Q: The target is a phage portal protein from Paenibacillaceae, possibly a single domain of it: MSLNDSVKAIAEGCVNAMKLADVMPGVVVSAGPLVVRADQRLNLDDDFLIVPEHLTEQKLVIGGSEILLRKGLEAGDRVVLIRQQGALNFYVAGRLAP

The starting binder is an antibody Fv: VH: QVQLQESGPGLVKPSETLSLTCTVSGFLVGDYFWHWVRQAPGKGLEWLGVIAGDGDIAYNTPFTSRLTISVDTSKNQFSLKLSSVTAADTAVYYCARMGSRDDHHWGQGTLVTVSS VL: EIVLTQSPDFQSVTPKEKVTITCRASQSVGDRLHWYQQKPDQSPKLLIKHATSLLSGIPSRFSGSGSGTDFTLTINSLEAEDAATYYCQQLLNMTSTFGQGTKLEIK

In silico complex, binder last:
């Protein structure tokens, strides 16, 4: 192992330890409970996901009938994930078009 | 079926390093988040830390200087090392997965006694 | 650090009575509050996730309520098998803490 390889490994370790914000793709594995697979590798449980209101289901009740105004996240949805700087939490930034 | 099993020495001398391994079956350790929790005899639960399958970690603040959690994807295991132990570190140690798709999964726990 | 304080620490209860256990967080945890049951020499068992969501297989006599800082676990008609120690847990922003526990015994 060269000195150059060792220095590179140390530098990469330092950068990773900073837990910088990062943008990555995700796929919704399930919606009740919410699980999103990040970067085709790590399954994120709902305790580590922050879902903005526009990705939650919204219904309106008129005269005892329910009208769906906005669908929530569904299995198979492709999403954009943003890792919170300094944390293991991920924001679900948006749903990608089909 | 999912199963977590703690293993390691049940007796550790003061000032030495406590080392435990959790062996996972039913899930790939690389795919999820894994926790360590301990419980001193007659006391409550104390969360120690979490590791993501990709190696990202968070430790409970009092333990940041003594605690190391690691993952070994080739053996499907994750591990805990606690350095400079004292009698206060005597506890039952649990490994756990806290996931939204299934119940939280806990190991059976292993008692580690710190004594000369 | 988010401190969770449970009340009471201990309660001796007659079967079929209603039991209420409270958990107060030192700062808001939203709905990221979970309830566990632990019997002697056993691993903790999750009862309620996200303050109010009863897990599958848990008897309907258990319920949870609250959000933010004040949370309640209720057992509407205590059974003998419910004698155990109960813990609240928060898991917000990478850190977790447990309450000190509430031990329930049957009179």
């Amino acid at each position: 192992m060269s000195l150059n390889d060792s220095v590179k490994a140390i530098a990469e370790g330092c950068v990773n330890a900073m837990k910088l914000a990062d943008v990555m793709p995700g796929v919704v594995v399930s919606a009740g409970p919410l699980v999103v697979r990040a970067d085709q590798r790590l399954n994120l449980d709902d305790d580590f996901l922050i879902v903005p209101e526009h990705l939650t289901e919204q219904k309106l009740v008129i005269g005892g009938s329910e009208i769906l105004l906005r669908k929530g996240l569904e299995a198979g949805d492709r999403v954009v994930l943003i890792r919170q700087q300094g944390a293991l939490n991920f924001y679900v930034a948006g749903r990608l078009a089909p | 079926q999912v199963q977590l099993q703690e293993s390691g020495p049940g007796l550790v001398k003061p000032s030495e390093t406590l080392s435990l391994t959790c062996t996972v079956s039913g899930f790939l350790v690389g795919d999820y988040f894994w926790h360590w929790v301990r419980q001193a005899p007659g006391k409550g639960l104390e969360w120690l830390g979490v590791i993501a399958g990709d190696g990202d970690i968070a430790y409970n603040t009092p333990f940041t200087s003594r605690l190391t959690i690691s993952v070994d994807t080739s053996k499907n295991q994750f591990s805990l090392k606690l350095s400079s132990v004292t009698a206060a570190d005597t506890a039952v140690y649990y490994c756990a997965r806290m996931g939204s798709r299934d119940d939280h999964h806990w190991g059976q726990g292993t008692l580690v006694t710190v004594s000369s | 650090e988010i401190v969770l304080t449970q009340s009471p620490d201990f309660q001796s209860v007659t079967p079929k009575e209603k039991v209420t256990i409270t958990c107060r967080a030192s700062q808001s945890v939203g709905d990221r509050l979970h309830w566990y049951q632990q019997k002697p020499d056993q691993s903790p068992k999750l009862l309620i996730k996200h303050a109010t969501s009863l897990l599958s297989g848990i008897p309907s006599r258990f319920s949870g309520s609250g959000s933010g800082t004040d949370f309640t676990l209720t057992i509407n008609s205590l059974e003998a098998e419910d004698a155990a120690t109960y813990y609240c847990q928060q898991l917000l922003n990478m850190t977790s803490t447990f309450g000190q526990g509430t031990k329930l015994e049957i009179k």

Where do they meet?

A: The site runs along target R41 to I50, where hydrophobic L42, L44 and F48 flank acidic D45, D46 and D47, and extends to R83, L88 and N89. All structures and binding changes here are computed, with no confirmation by measurement. Numbering is sequential along each chain.

Q: Light-chain M94, in CDR-L3, rests against target K19, A87 and L88. Does M94G favour or disfavour binding?

A: It strongly favours predicted binding, and this variant becomes the current lead. Glycine only grazes target D47, F48, L88 and N89. Heavy-chain D54 gains a salt bridge to target R83 and heavy-chain A58 meets target L88, though heavy-chain D31 loses its bridge to target R37. Removing bulk probably lets the heavy chain settle differently.

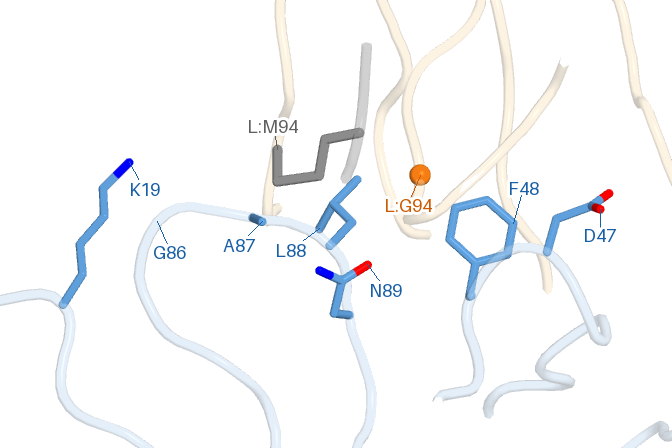
Light-chain M94G near target K19, A87 and L88, with the old side chain gray, the new orange and target residues blue. The close-ups each come from a single predicted structure, whose polar contacts are dashed; the text follows the consensus of the predictions, so the two can differ.

Q: Heavy-chain M98, in CDR-H3, brushes target D45. Would the M98D variant outcompete the current lead?

A: No, it is predicted to lose. The aspartate contacts target F48 but sits near D45 and D47, and heavy-chain R97 loses its salt bridge to target D45. Repulsion between like charges is the likely cause.

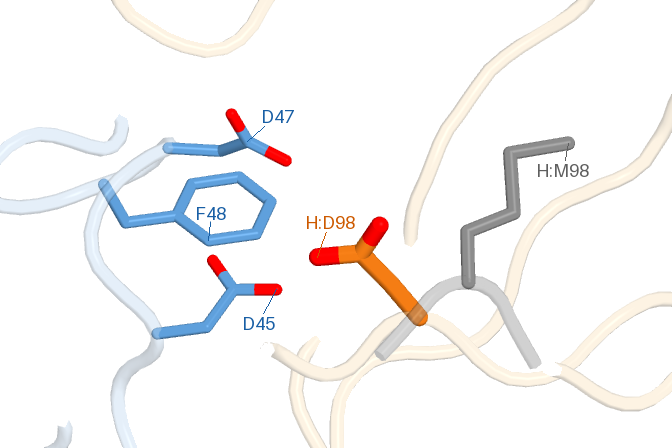
Heavy-chain M98D beside target D45, D47 and F48.

Q: Neighbouring heavy-chain G99 also lightly touches target D45. Does binding rise after G99K?

A: No, predicted binding falls sharply. Lysine lies against target D45, but the salt bridges from heavy-chain R97 to target D45 and from light-chain K49 to target D47 disappear. Despite its complementary charge, a long side chain may disturb this loop.

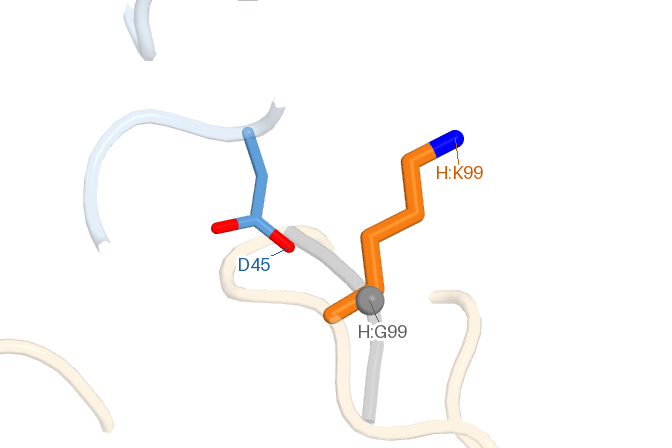
Heavy-chain G99K beside target D45.

Q: Light-chain G94 skims target D47, F48, L88 and N89. Tell me if G94V compromises binding.

A: Yes, modelled binding is compromised. Valine makes only faint contact with target A87, L88 and N89, and heavy-chain D54 loses its bridge to target R83. That bridge is also absent with methionine, suggesting that a side chain here hinders the fit nearby.

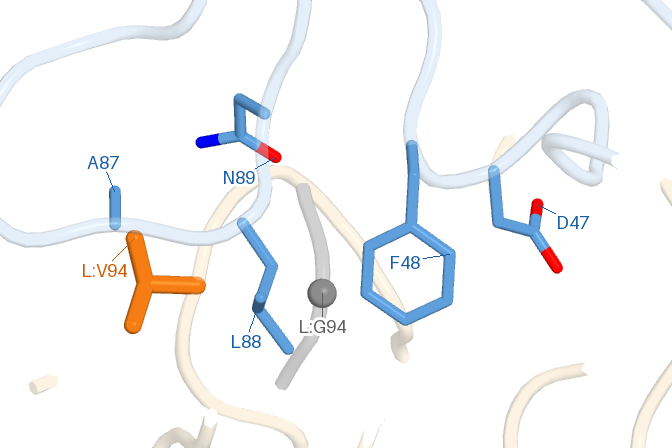
Light-chain G94V near target A87, L88 and N89.

Q: Heavy-chain Y32, in CDR-H1, leans on target N43, while light-chain G94 lies near target L88. How does heavy-chain Y32Q with light-chain G94K affect binding?

A: The pair strongly disfavours binding in the prediction. No reliable bound arrangement emerges, so contacts cannot explain it. Lysine might crowd position 94, but neither mutation can be blamed separately.

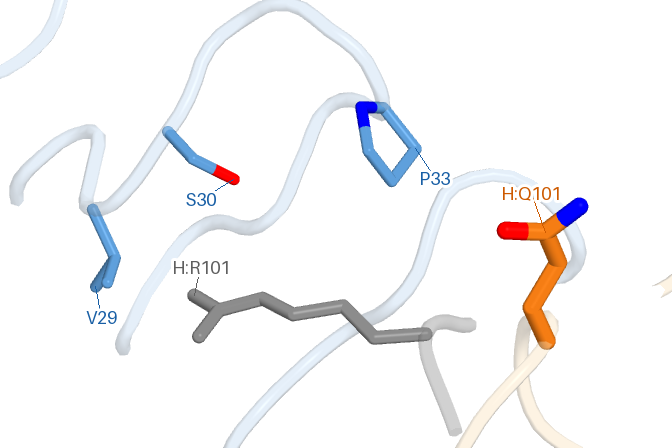
Heavy-chain R101Q near target V29, S30 and P33.

Q: Taking heavy-chain R101Q in its own right, the CDR-H3 arginine just reaches target P33. Does that mutation favour binding?

A: It disfavours predicted binding relative to the current lead. Glutamine finds no steady contact, heavy-chain S100 leaves target P33, and heavy-chain R97 loses its bridge to target D45. The effect seems indirect, through loop shape.

Q: And would the variant with heavy-chain Y32Q and light-chain G94K outcompete the current lead?

A: No, it would be expected to lose badly. The current lead still carries only light-chain M94G.

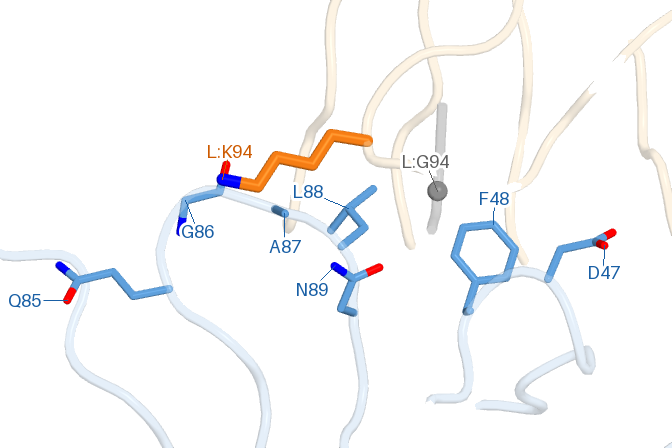
Light-chain G94K, laid onto the earlier design's pose, near target F48, L88 and N89.

Q: Heavy-chain R101 has only that glancing contact with target P33. Determine whether binding rises after R101L.

A: No, computed binding drops steeply. Leucine settles against target V35, but heavy-chain R97 loses its bridge to target D45, heavy-chain F33 leaves target L88, and heavy-chain D31 loses a hydrogen bond to target N43. The new hydrophobic contact may pull the interface out of register.

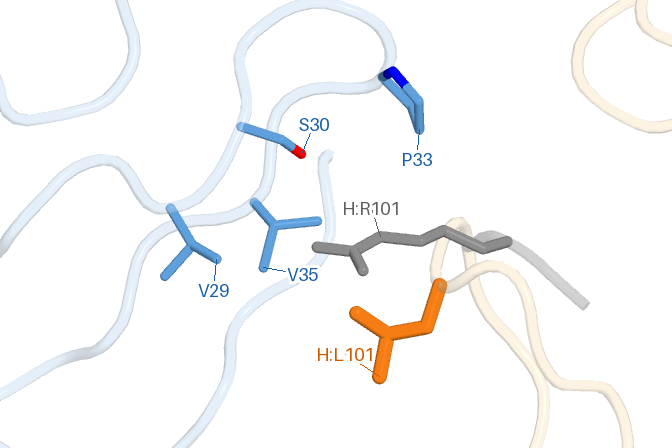
Heavy-chain R101L near target P33 and V35.

Q: Heavy-chain Y32 rests on target N43, and heavy-chain G53, in CDR-H2, grazes target L42. Do Y32Q and G53E together compromise binding?

A: Yes, predicted binding is severely compromised, and the complex is too uncertain to read contacts from. Both variants containing Y32Q fare badly, which hints that the aromatic ring matters, but neither isolates it.

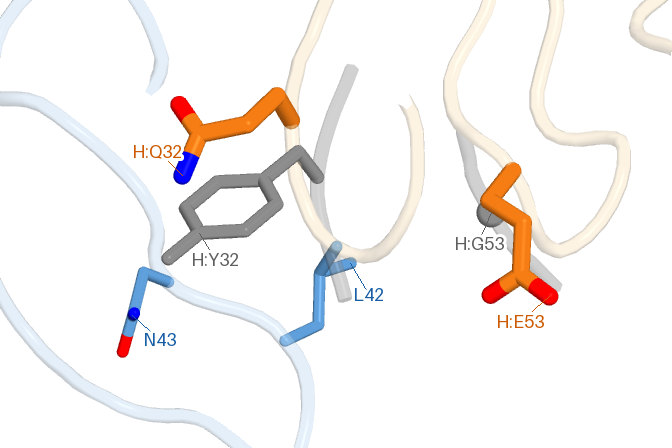
Heavy-chain Y32Q and G53E near target L42 and N43.

Q: In CDR-H2, heavy-chain A52 brushes target L42 and R83, and heavy-chain D54 forms a salt bridge with that arginine. Comment on whether A52I with D54V favours binding.

A: It is predicted to disfavour binding greatly. The antibody has no dependable placement, leaving the cause open. Branched side chains might crowd the loop, and valine cannot form a salt bridge.

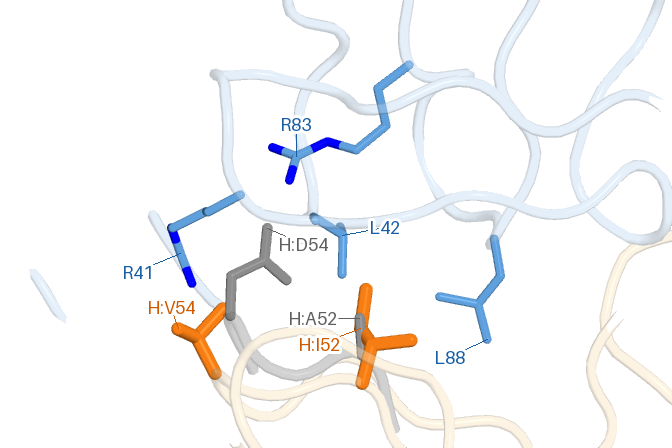
Heavy-chain A52I and D54V near target R41, L42 and R83.

Q: Heavy-chain A58, in CDR-H2, sits against target L88, and heavy-chain G99 skims target D45. Would a variant with A58K and G99R outcompete the current lead?

A: No, it is expected to lose by a wide margin. Lysine keeps the contact with target L88, while arginine only grazes target V35, D45 and D47. Heavy-chain D31 loses a hydrogen bond to target N43, and heavy-chain D54 its bridge to target R83. As with G99K, bulk at 99 may be harmful, though A58K could contribute.

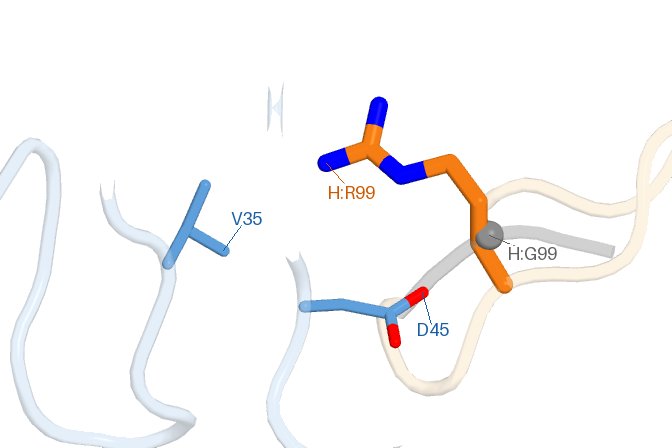
Heavy-chain G99R near target V35 and D45.

Q: Heavy-chain I57, also in CDR-H2, makes slight contact with target L88. Does binding rise after I57T?

A: Yes, predicted binding rises, and I57T joins light-chain M94G in the current lead. Threonine touches target L88 just as lightly, so the contacts do not explain the gain. A smaller, polar residue may simply suit this position.

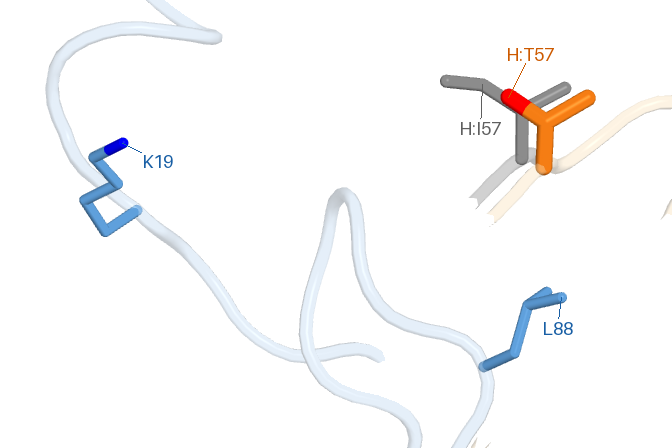
Heavy-chain I57T near target K19 and L88.

Q: Light-chain N93, in CDR-L3, lies at the edge of target D47, I50 and N89. Tell me if N93Y compromises binding.

A: No, modelled binding is intact and about level, so the current lead stays. Tyrosine nestles against target I50 and N89, and its backbone hydrogen-bonds to that of target D47. Light-chain H50 loses its hydrogen bond to the same aspartate, perhaps cancelling the gain.

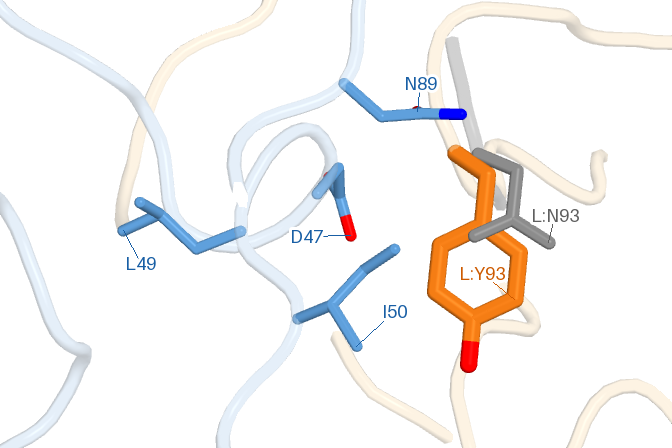
Light-chain N93Y near target D47, I50 and N89.

Q: Heavy-chain D56, in CDR-H2, forms a salt bridge with target R83, and heavy-chain M98 brushes target D45. Does D56W with M98R favour or disfavour binding?

A: It does neither in the prediction, and the pair is not carried forward. Tryptophan covers target K19, R83 and A87, while arginine bridges to target D47. Light-chain K49 gains a bridge to target D46, but those from heavy-chain R97 to target D45 and light-chain R32 to target D47 vanish. This looks like an even trade, with each mutation's share unknown.

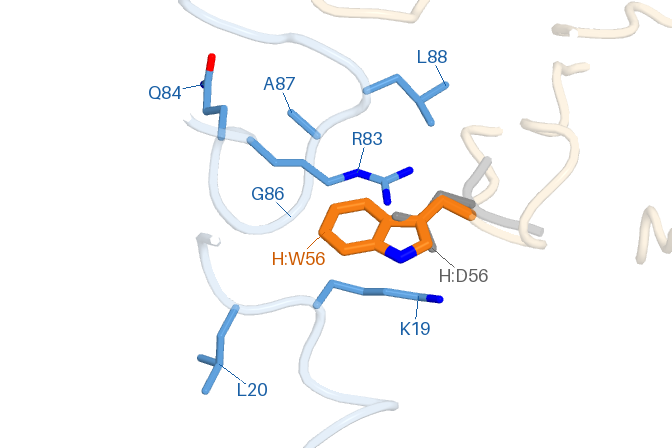
Heavy-chain D56W near target K19, R83 and A87.

Q: Heavy-chain F33, in CDR-H1, presses on target L42, L44, F48 and L88, while heavy-chain R101 now has no steady contact. Would a variant with F33L and R101G outcompete the current lead?

A: Yes, it is predicted to, and it becomes the current lead. Leucine keeps target L44 and F48, and glycine skims target P33 and D46. Heavy-chain H35 now meets target F48, and heavy-chain S100 hydrogen-bonds to the backbone of target L34 and D46, although heavy-chain A58 leaves target L88. Smaller residues may let the loops seat more closely, but the credit belongs to the pair.

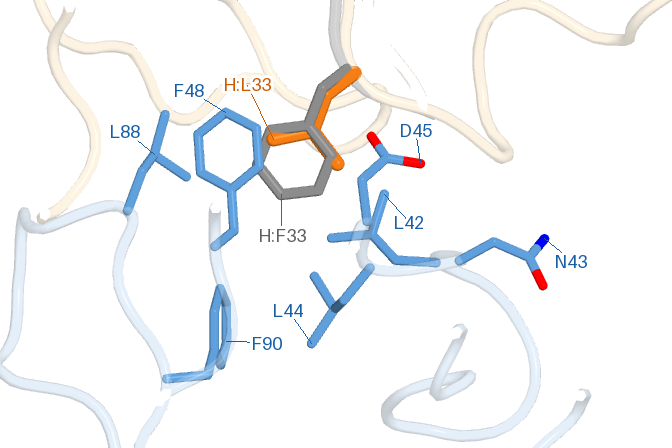
Heavy-chain F33L near target L42, L44, F48 and L88.

Q: Heavy-chain R97, at the base of CDR-H3, has its salt bridge to target D45. Determine whether binding rises after R97P.

A: No, computed binding falls a long way. Proline makes no lasting contact, and heavy-chain S100 loses its contact with target P33 and its bonds to the backbone of target L34 and D46. Besides removing the charge, proline probably distorts the loop.

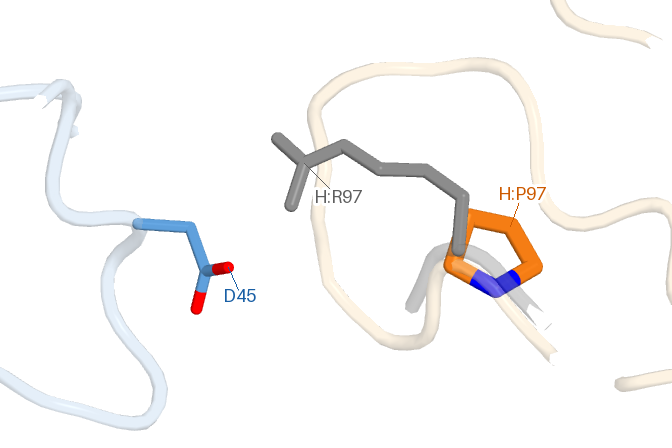
Heavy-chain R97P beside target D45.

Q: Given that same bridge to target D45, does heavy-chain R97K compromise binding?

A: Yes, predicted binding is compromised. Lysine keeps the charge but finds no steady partner. Heavy-chain S100 loses its hydrogen bonds to target L34 and D46, although light-chain R32 and H50 gain bonds to target D46. Arginine's longer reach and forked tip appear to matter.

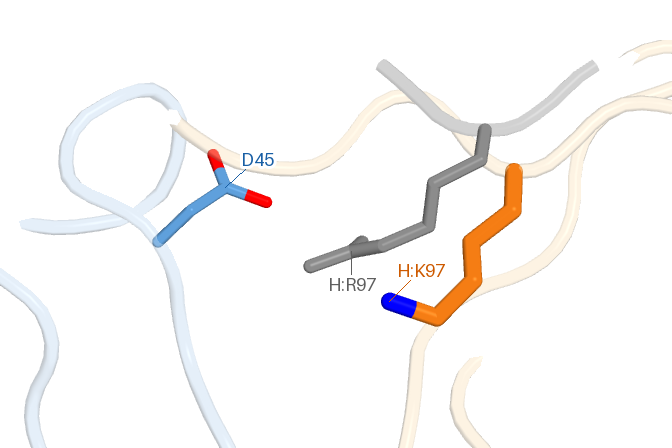
Heavy-chain R97K beside target D45.

Q: Which variant is best overall?

A: The one combining light-chain M94G with heavy-chain F33L, I57T and R101G. It has a confidently modelled interface and is predicted to bind far better than the start: VH: QVQLQESGPGLVKPSETLSLTCTVSGFLVGDYLWHWVRQAPGKGLEWLGVIAGDGDTAYNTPFTSRLTISVDTSKNQFSLKLSSVTAADTAVYYCARMGSGDDHHWGQGTLVTVSS VL: EIVLTQSPDFQSVTPKEKVTITCRASQSVGDRLHWYQQKPDQSPKLLIKHATSLLSGIPSRFSGSGSGTDFTLTINSLEAEDAATYYCQQLLNGTSTFGQGTKLEIK

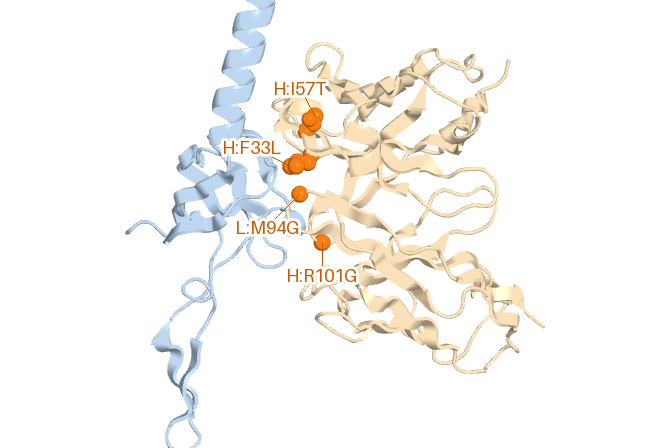
The whole final complex, with the target pale blue, the binder pale orange and side chains that differ from the start as orange spheres.

Q: What does this target want from a binder?

A: The predictions favour well-placed positive and polar groups around its acidic stretch. Heavy-chain R97 pairs with target D45, light-chain R32, H34, K49 and H50 surround target D46 and D47, and heavy-chain S100 bonds to the target backbone. Next to this, target L44, F48 and L88 suit hydrophobic partners, supplied by heavy-chain L33 and V50 and light-chain L91. Heavy-chain D31 and Y32 hold target N43, and heavy-chain D56 pairs with target R83.

They also favour glycine at light-chain 94, threonine at heavy-chain 57, and leucine at heavy-chain 33 together with glycine at 101. They argue against bulk at light-chain 94 or heavy-chain 99, an acid at heavy-chain 98, glutamine or leucine at heavy-chain 101, and replacing heavy-chain R97, even with lysine.